# Nanobody substitutions against a Streptomyces helix-turn-helix protein

The target was a helix-turn-helix domain-containing protein from Streptomyces.

Target sequence: MSVHLLFAAADLSPRQVTPLQKLALMKIADSADDQTRISTPTLQRIASWAGVSENQADEIVWELAESGLLAVDRHEDEVSYRVFPDGVPSLRHR

Starting nanobody, numbered sequentially along the chain: EVQLVESGGGVVQPGGSLRLSCVASRIIVSSTAMAWYRQTPGNQRDWLATIYRKGHISYADSVKGRFTVSRDNAKNTVYLQMNSLRPEDTALYYCRDERRGYWGQGTLVTVSS

Backbone model:
Amino acid sequence: MSVHLLFAAADLSPRQVTPLQKLALMKIADSADDQTRISTPTLQRIASWAGVSENQADEIVWELAESGLLAVDRHEDEVSYRVFPDGVPSLRHR
Amino acid sequence: EVQLVESGGGVVQPGGSLRLSCVASRIIVSSTAMAWYRQTPGNQRDWLATIYRKGHISYADSVKGRFTVSRDNAKNTVYLQMNSLRPEDTALYYCRDERRGYWGQGTLVTVSS
Repeated sequence: MSVHLLFAAADLSPRQVTPLQKLALMKIADSADDQTRISTPTLQRIASWAGVSENQADEIVWELAESGLLAVDRHEDEVSYRVFPDGVPSLRHR
Repeated sequence: EVQLVESGGGVVQPGGSLRLSCVASRIIVSSTAMAWYRQTPGNQRDWLATIYRKGHISYADSVKGRFTVSRDNAKNTVYLQMNSLRPEDTALYYCRDERRGYWGQGTLVTVSS
């Protein structure tokens, strides 16, 4: 569990993520190891947290991957994530 | 059944170029994240690049600047343009539907003088 990564996800702006994307990312970040950033929540748990179907959660996960906020590592039937909510440049960065 | 068929592999000299194709059936390449991998004997498959639904492309550092991914939605095909080829690029090249886990059969690229 990483409180740091969870709050970094919560602080993302509306220009970076939609509300559902933020909720999903917050769940993935909540379950992440603070040092490795590796998180292994099931798609079902992500969907439940975000209040969406598993199909919608899958779409959201891949949208987050496309924006660079997480990486998806798939090995056969096992899925893990690496999460980067604090590594995404703010639109107001200096 | 989902099928991914790679083609365009062959023998090329160092410094040369090659374009690989991955034609998909029973999936739409723009509805998923499509990726390229390569494998040398005795090693695991190495990730090279991914093109996502909305067109963003991520590259492995080892190929950034030399390899380019593109997608032709009308032909349901993803391409890998490989430039400035080196002997260490010799491998079996695969495309993959990253969201569903489907692999192609691979196409062989050999870079030698």

Nothing was measured: all structures and effects on binding are computed predictions.

## CDR2 and the target surface

The first candidate combined H56K and S58D in the nanobody's CDR2. His56 had rested against target Glu66 and hydrogen-bonded to it through the main chain, while Ser58 had no lasting contact. The calculation favored the pair, which became the parent sequence. Lys56 kept the histidine's contacts and added a hydrogen bond to the Glu66 backbone, the new aspartate stayed unengaged, and binder Arg53 moved its salt bridge from target Glu59 to Glu63. A flexible cation plausibly suited this acidic patch, but neither substitution was tested alone.

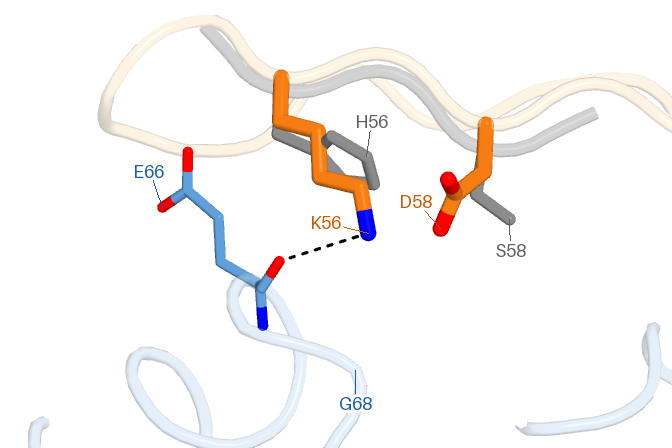
H56K and S58D near target Glu66 and Gly68, with old side chains in gray, new ones in orange and target residues in blue. These views use one predicted model apiece and draw its polar contacts as dashes; the description keeps to bonds found in a majority of the models.

I57K replaced a CDR2 isoleucine that made no steady contact with the target. The candidate was a poorer predicted binder and was dropped. Lys57 found no partner either, so the contacts did not explain the loss.

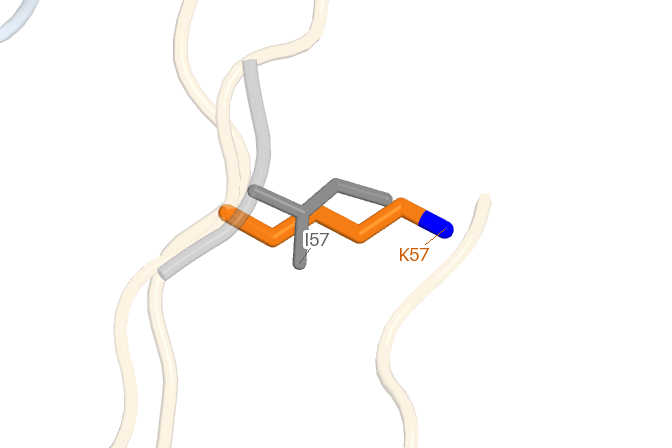
I57K, with no target residue close enough to be drawn.

Y52G and G55V were tried together. Binder Tyr52 had lain against target Trp62, Ala65 and Glu66, and the Gly55 backbone had hydrogen-bonded to Glu66. The calculation strongly disfavored the pair, and no reliable binding arrangement emerged. Losing the ring may have emptied a broad contact surface, while valine may have resisted a turn that glycine adopts easily.

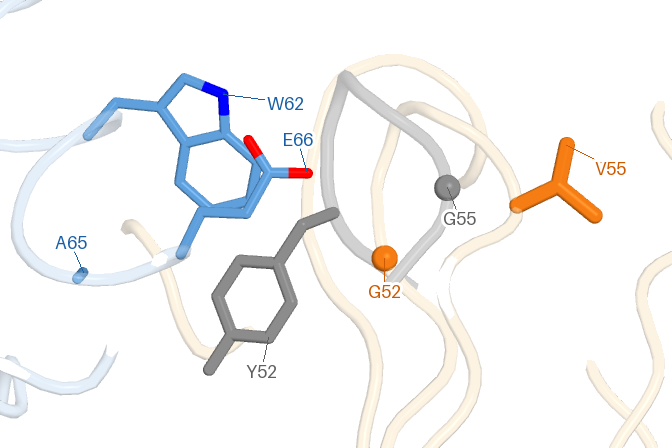
Y52G and G55V beside target Trp62, Ala65 and Glu66.

## The CDR loops around target Trp62

The next candidate carried Y52W and E98Y. Binder Tyr52 and CDR3's Glu98 had both touched target Trp62, and the Glu98 backbone had hydrogen-bonded to target Arg74. This was a much poorer predicted binder, with an uncertain placement on the target. Two enlarged side chains may have crowded Trp62, and an acid near Arg74 was also lost.

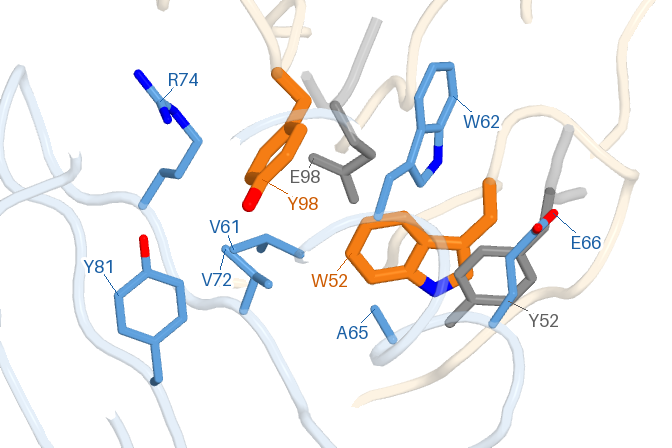
Y52W and E98Y among target Val61, Trp62, Ala65, Glu66, Val72, Arg74 and Tyr81.

R53K was paired with R99N. Binder Arg53 had formed a salt bridge with target Glu63; Arg99 had formed one with target Asp58, leaned on Trp62 and hydrogen-bonded to Arg74 through its backbone. The pair was predicted to destabilize the complex severely, leaving no dependable pose. Lysine retains a positive charge, so suspicion fell mainly on the short, neutral asparagine, which cannot form a salt bridge.

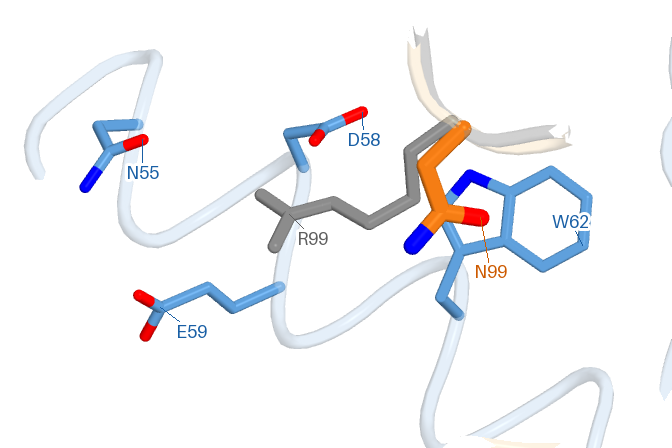
R99N laid onto the parent's pose, near target Asn55, Asp58, Glu59 and Trp62.

A33G removed the CDR1 methyl group that had touched target Trp62. This small deletion was heavily disfavored by the calculation, and the nanobody could no longer be placed with confidence. Glycine probably left a gap beside the indole ring and may also have loosened the backbone.

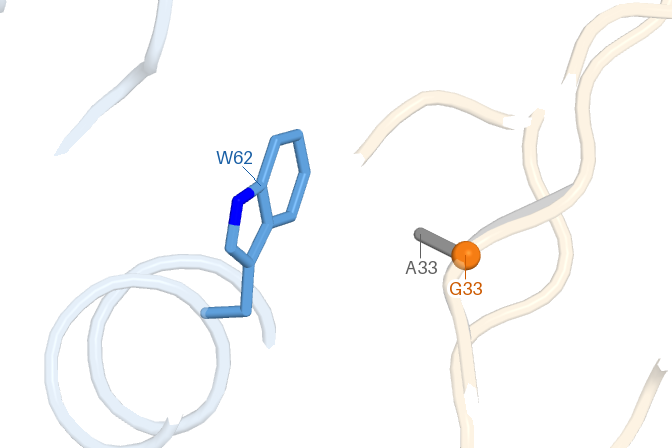
A33G laid onto the parent's pose, beside target Trp62.

Y52T and K56R changed the binder tyrosine covering target Trp62, Ala65 and Glu66 and the lysine hydrogen-bonded to Glu66. The result was a far poorer predicted binder without a trustworthy pose. Threonine seemed too short to cover the same surface, although the arginine could have contributed.

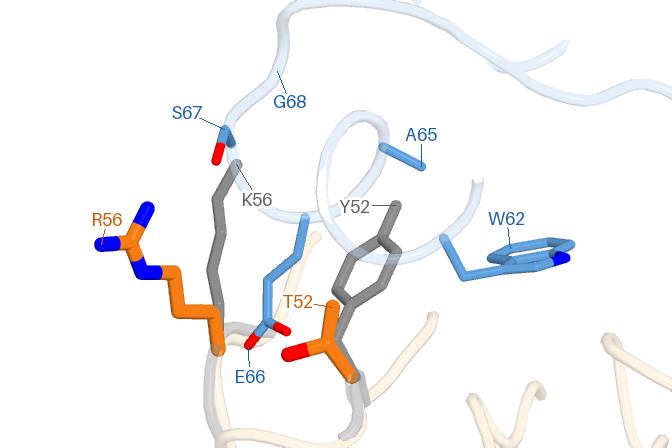
K56R and Y52T laid onto the parent's pose, near target Trp62, Ala65, Glu66, Ser67 and Gly68.

E98D shortened the binder acid that contacted target Trp62 and Arg74. Predicted binding was essentially unchanged, and the parent sequence stayed. Asp98 preserved both contacts and gained a salt bridge with target Arg92. Binder Arg99 now touched target Glu59, but binder Arg96 came close to the like-charged target Arg74, so gains and costs may have cancelled.

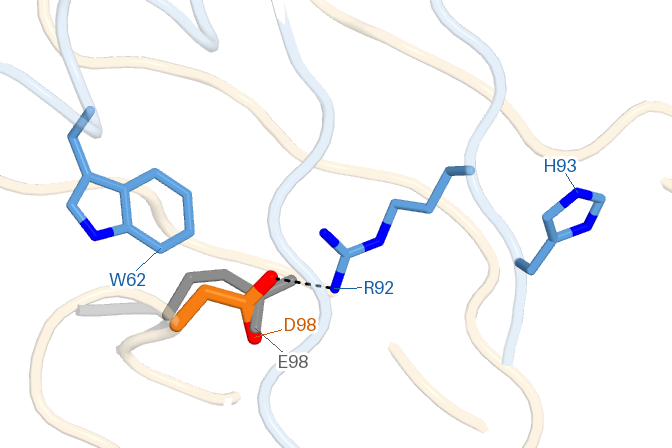
E98D with target Trp62, Arg92 and His93.

Y52K and E98R put positive charges in place of the binder's Tyr52 and Glu98, both neighbors of target Trp62. The calculation disfavored the candidate and gave it no well-defined pose. Lysine lacked the tyrosine's flat face, and an arginine at position 98 might have been repelled by target Arg74.

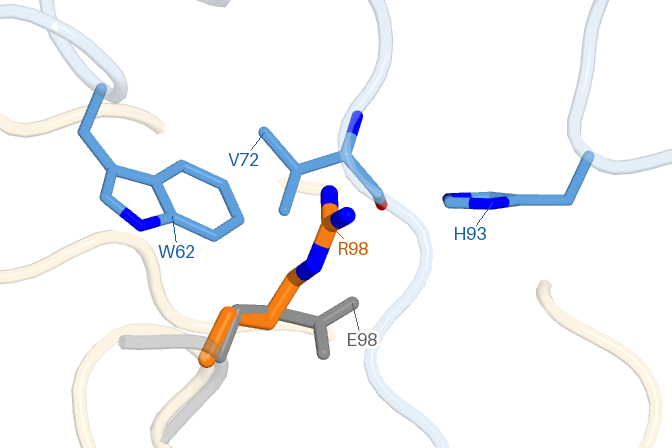
E98R laid onto the parent's pose, near target Trp62, Val72 and His93.

Y52I came with G101E, at a CDR3 glycine that had only grazed target Arg74. Tyr52 was still the binder's contact with target Trp62, Ala65 and Glu66. A large destabilization was predicted, and the binding geometry was unresolved. Isoleucine's hydrophobicity may not have made up for the ring's shape, though the added glutamate could also have disturbed CDR3.

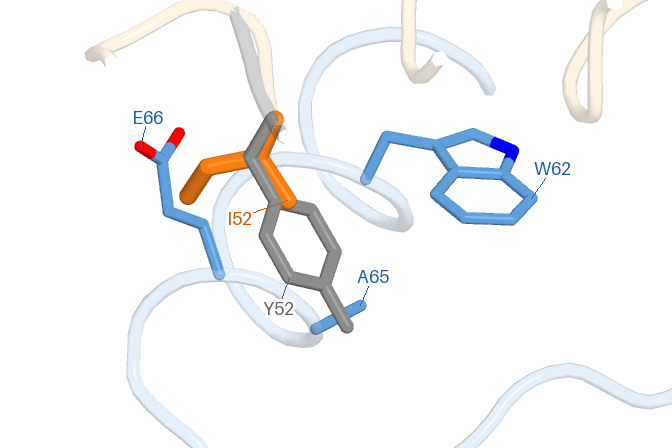
Y52I laid onto the parent's pose, beside target Trp62, Ala65 and Glu66.

R99K and G101P altered the binder arginine that engaged target Asp58, Trp62 and Arg74, along with the glycine at the edge of Arg74. The calculation rated the candidate about level with the parent sequence, which was retained. Lys99 kept the Asp58 salt bridge and Trp62 contact but not the Arg74 hydrogen bond. Pro101 made no steady contact, and binder Trp47 lost touch with target Arg92. A long cation at position 99 apparently supplied what mattered most.

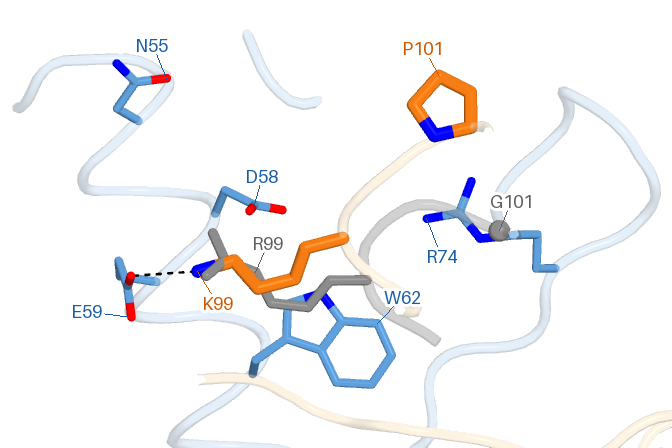
R99K and G101P with target Asn55, Asp58, Glu59, Trp62 and Arg74.

S31L and A33V enlarged two CDR1 residues: Ser31, which had no stable target contact, and Ala33, which touched target Trp62. They were predicted to stabilize the complex and were both carried forward. Val33 stayed against Trp62, while Leu31 remained off the target. Binder Arg99 gained contact with target Glu59 and lost its Arg74 hydrogen bond, and binder Arg96 approached Arg74. Fuller packing by valine would fit the glycine result, but an indirect effect of leucine could not be excluded.

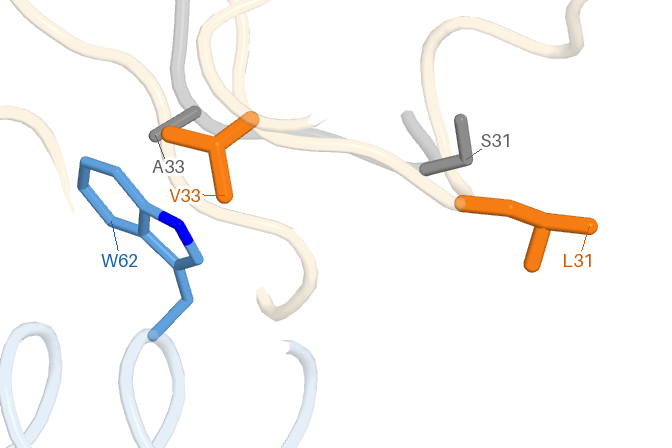
A33V and S31L, shown with target Trp62.

## CDR2, CDR3 and the target's charged side chains

K54R exchanged a binder lysine that lay against target Glu66 and hydrogen-bonded to it through the backbone. The calculation showed no real preference, so Lys54 was kept. Arg54 made the same contacts, as might be expected when the hydrogen bond does not involve the side chain.

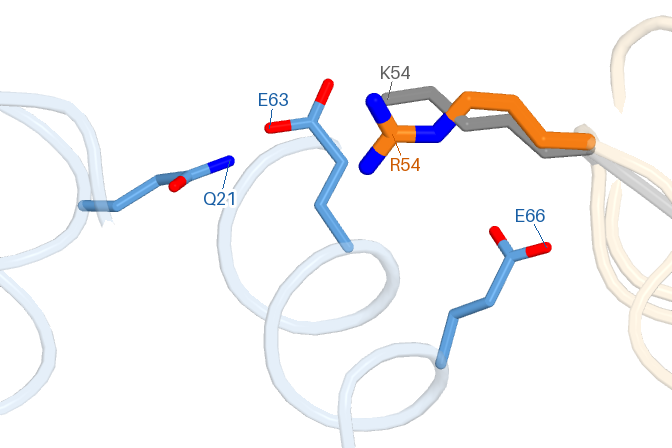
K54R near target Gln21, Glu63 and Glu66.

R53K was then tried alone. In the current parent sequence, binder Arg53 only brushed target Glu59, Glu63 and Glu66. The candidate was a better predicted binder and became the parent sequence. Lys53 formed a salt bridge with Glu59, suggesting that its compact charged tip settled more readily on one acid. This also pointed to R99N as the liability in the earlier pair, though the background had since changed.

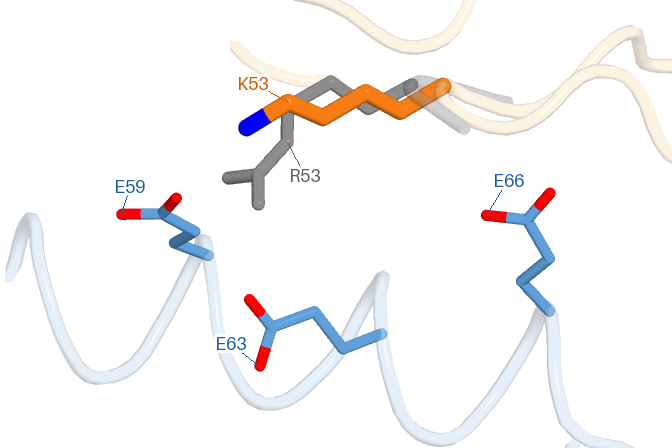
R53K with target Glu59, Glu63 and Glu66.

V33P and D58S replaced the binder valine against target Trp62 and the binder aspartate that had no steady partner. The pair was strongly disfavored by the calculation. Pro33 still touched Trp62 and Ser58 remained unengaged, so the contacts offered little explanation. Proline may have strained the backbone, or the lost negative charge may have mattered at longer range.

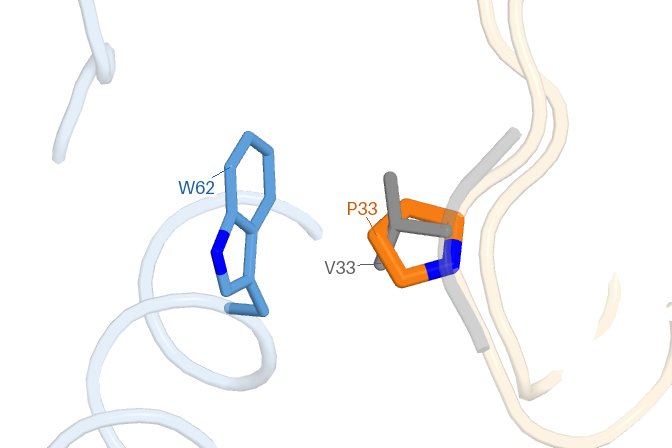
V33P beside target Trp62.

K53R and R99L came next. Binder Lys53 had paired with target Glu59, while Arg99 had hydrogen-bonded to target Asn55, formed a salt bridge with target Asp58 and lain along Glu59 and Trp62. Predicted binding fell sharply, and no credible pose remained. Restoring Arg53 undid a predicted gain, but the larger cost probably came from leucine, which could not replace the polar bonds of Arg99.

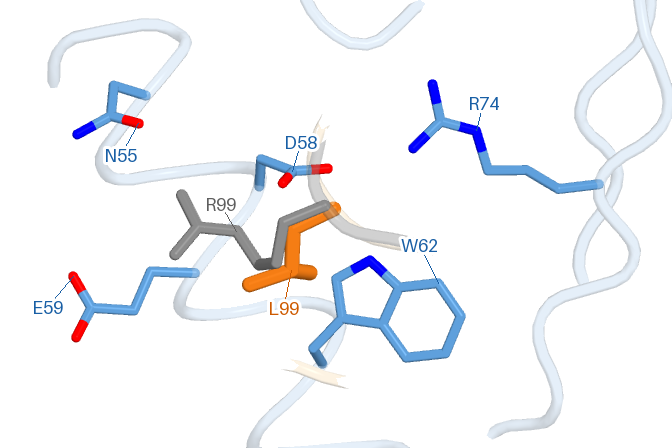
R99L laid onto the parent's pose, near target Asn55, Asp58, Glu59, Trp62 and Arg74.

T50Y enlarged a CDR2 threonine that had made no lasting contact with the target. It was predicted to stabilize the complex and entered the parent sequence. Tyr50 reached target Trp62 and hydrogen-bonded to the backbone of target Val72, while framework Gln44 gained contact with target Glu76. The ring probably filled unused space, with its hydroxyl anchored on a neighboring strand.

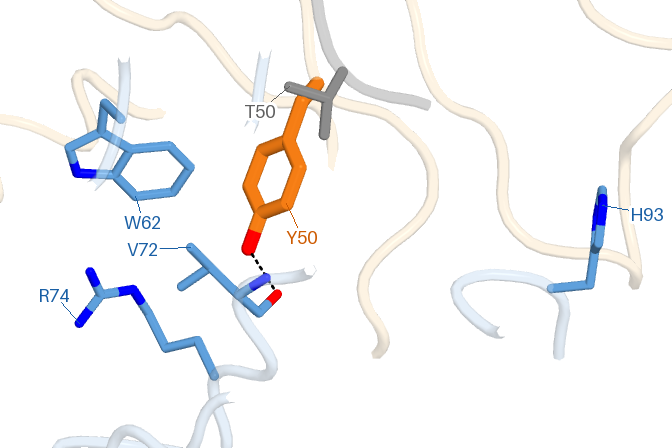
T50Y with target Trp62, Val72, Arg74 and His93.

R96W and E98W replaced two charged CDR3 residues. Arg96 had sat against target Arg74 despite their like charges, and Glu98 had touched target Trp62 and formed a salt bridge with Arg74. The candidate was a much poorer predicted binder. Trp96 contacted Arg74 and Trp98 contacted target Asp58 and Trp62, but the Arg74 salt bridge was gone. Binder Arg99 gained a salt bridge with target Glu59 while losing its Asn55 hydrogen bond and its packing against Asp58 and Trp62. The bulky rings likely displaced it, outweighing any relief of repulsion.

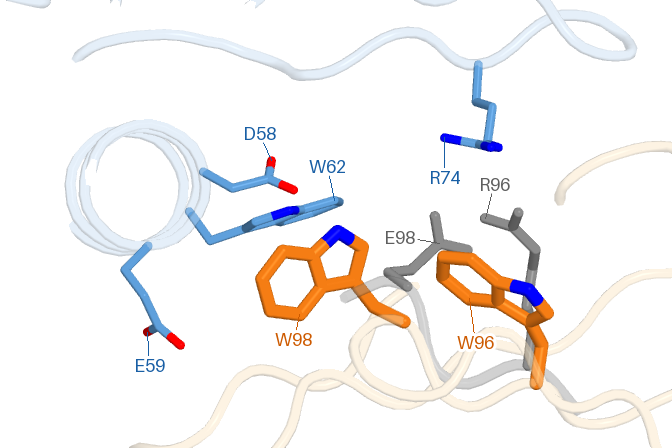
E98W and R96W near target Asp58, Glu59, Trp62 and Arg74.

## The whole interface

The best design carried S31L, A33V, T50Y, R53K, H56K and S58D. It was a far better predicted binder than the starting nanobody, with a confidently modelled interface.

Final sequence: EVQLVESGGGVVQPGGSLRLSCVASRIIVSLTVMAWYRQTPGNQRDWLAYIYKKGKIDYADSVKGRFTVSRDNAKNTVYLQMNSLRPEDTALYYCRDERRGYWGQGTLVTVSS

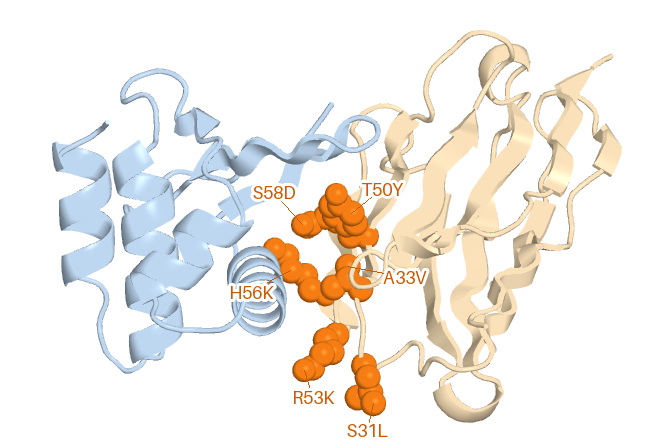
The final complex, with the target in pale blue, the binder in pale orange and side chains that differ from the start as orange spheres.

The predictions favored a binder that enclosed target Trp62, using a small hydrophobic residue such as valine at position 33, tyrosines at 50 and 52, and the long side chains of Glu98 and Arg99. Every candidate that replaced Tyr52 was disfavored, although each also carried a second substitution.

Along the target's acidic helix, the calculation favored lysine at binder position 53 for Glu59 and arginine or lysine at 99 for target Asp58. Target Glu66 was held by the backbone of binder residues 54 to 56, with lysine or arginine at 54, glycine at 55 and lysine at 56. The target's basic side was matched by acids: position 98 accepted glutamate or aspartate near Arg74, and binder Asp58 paired with Arg92 in the final model. Framework Gln44 added contacts with target His75 and Glu76, and framework Asp61 with target His93 and Arg94.

The predictions argued against glycine at binder position 33 and lysine at 57. On the less certain evidence of paired substitutions, they also argued against proline at 33, valine at 55, a neutral residue at 99, and an aromatic or positive side chain at 98.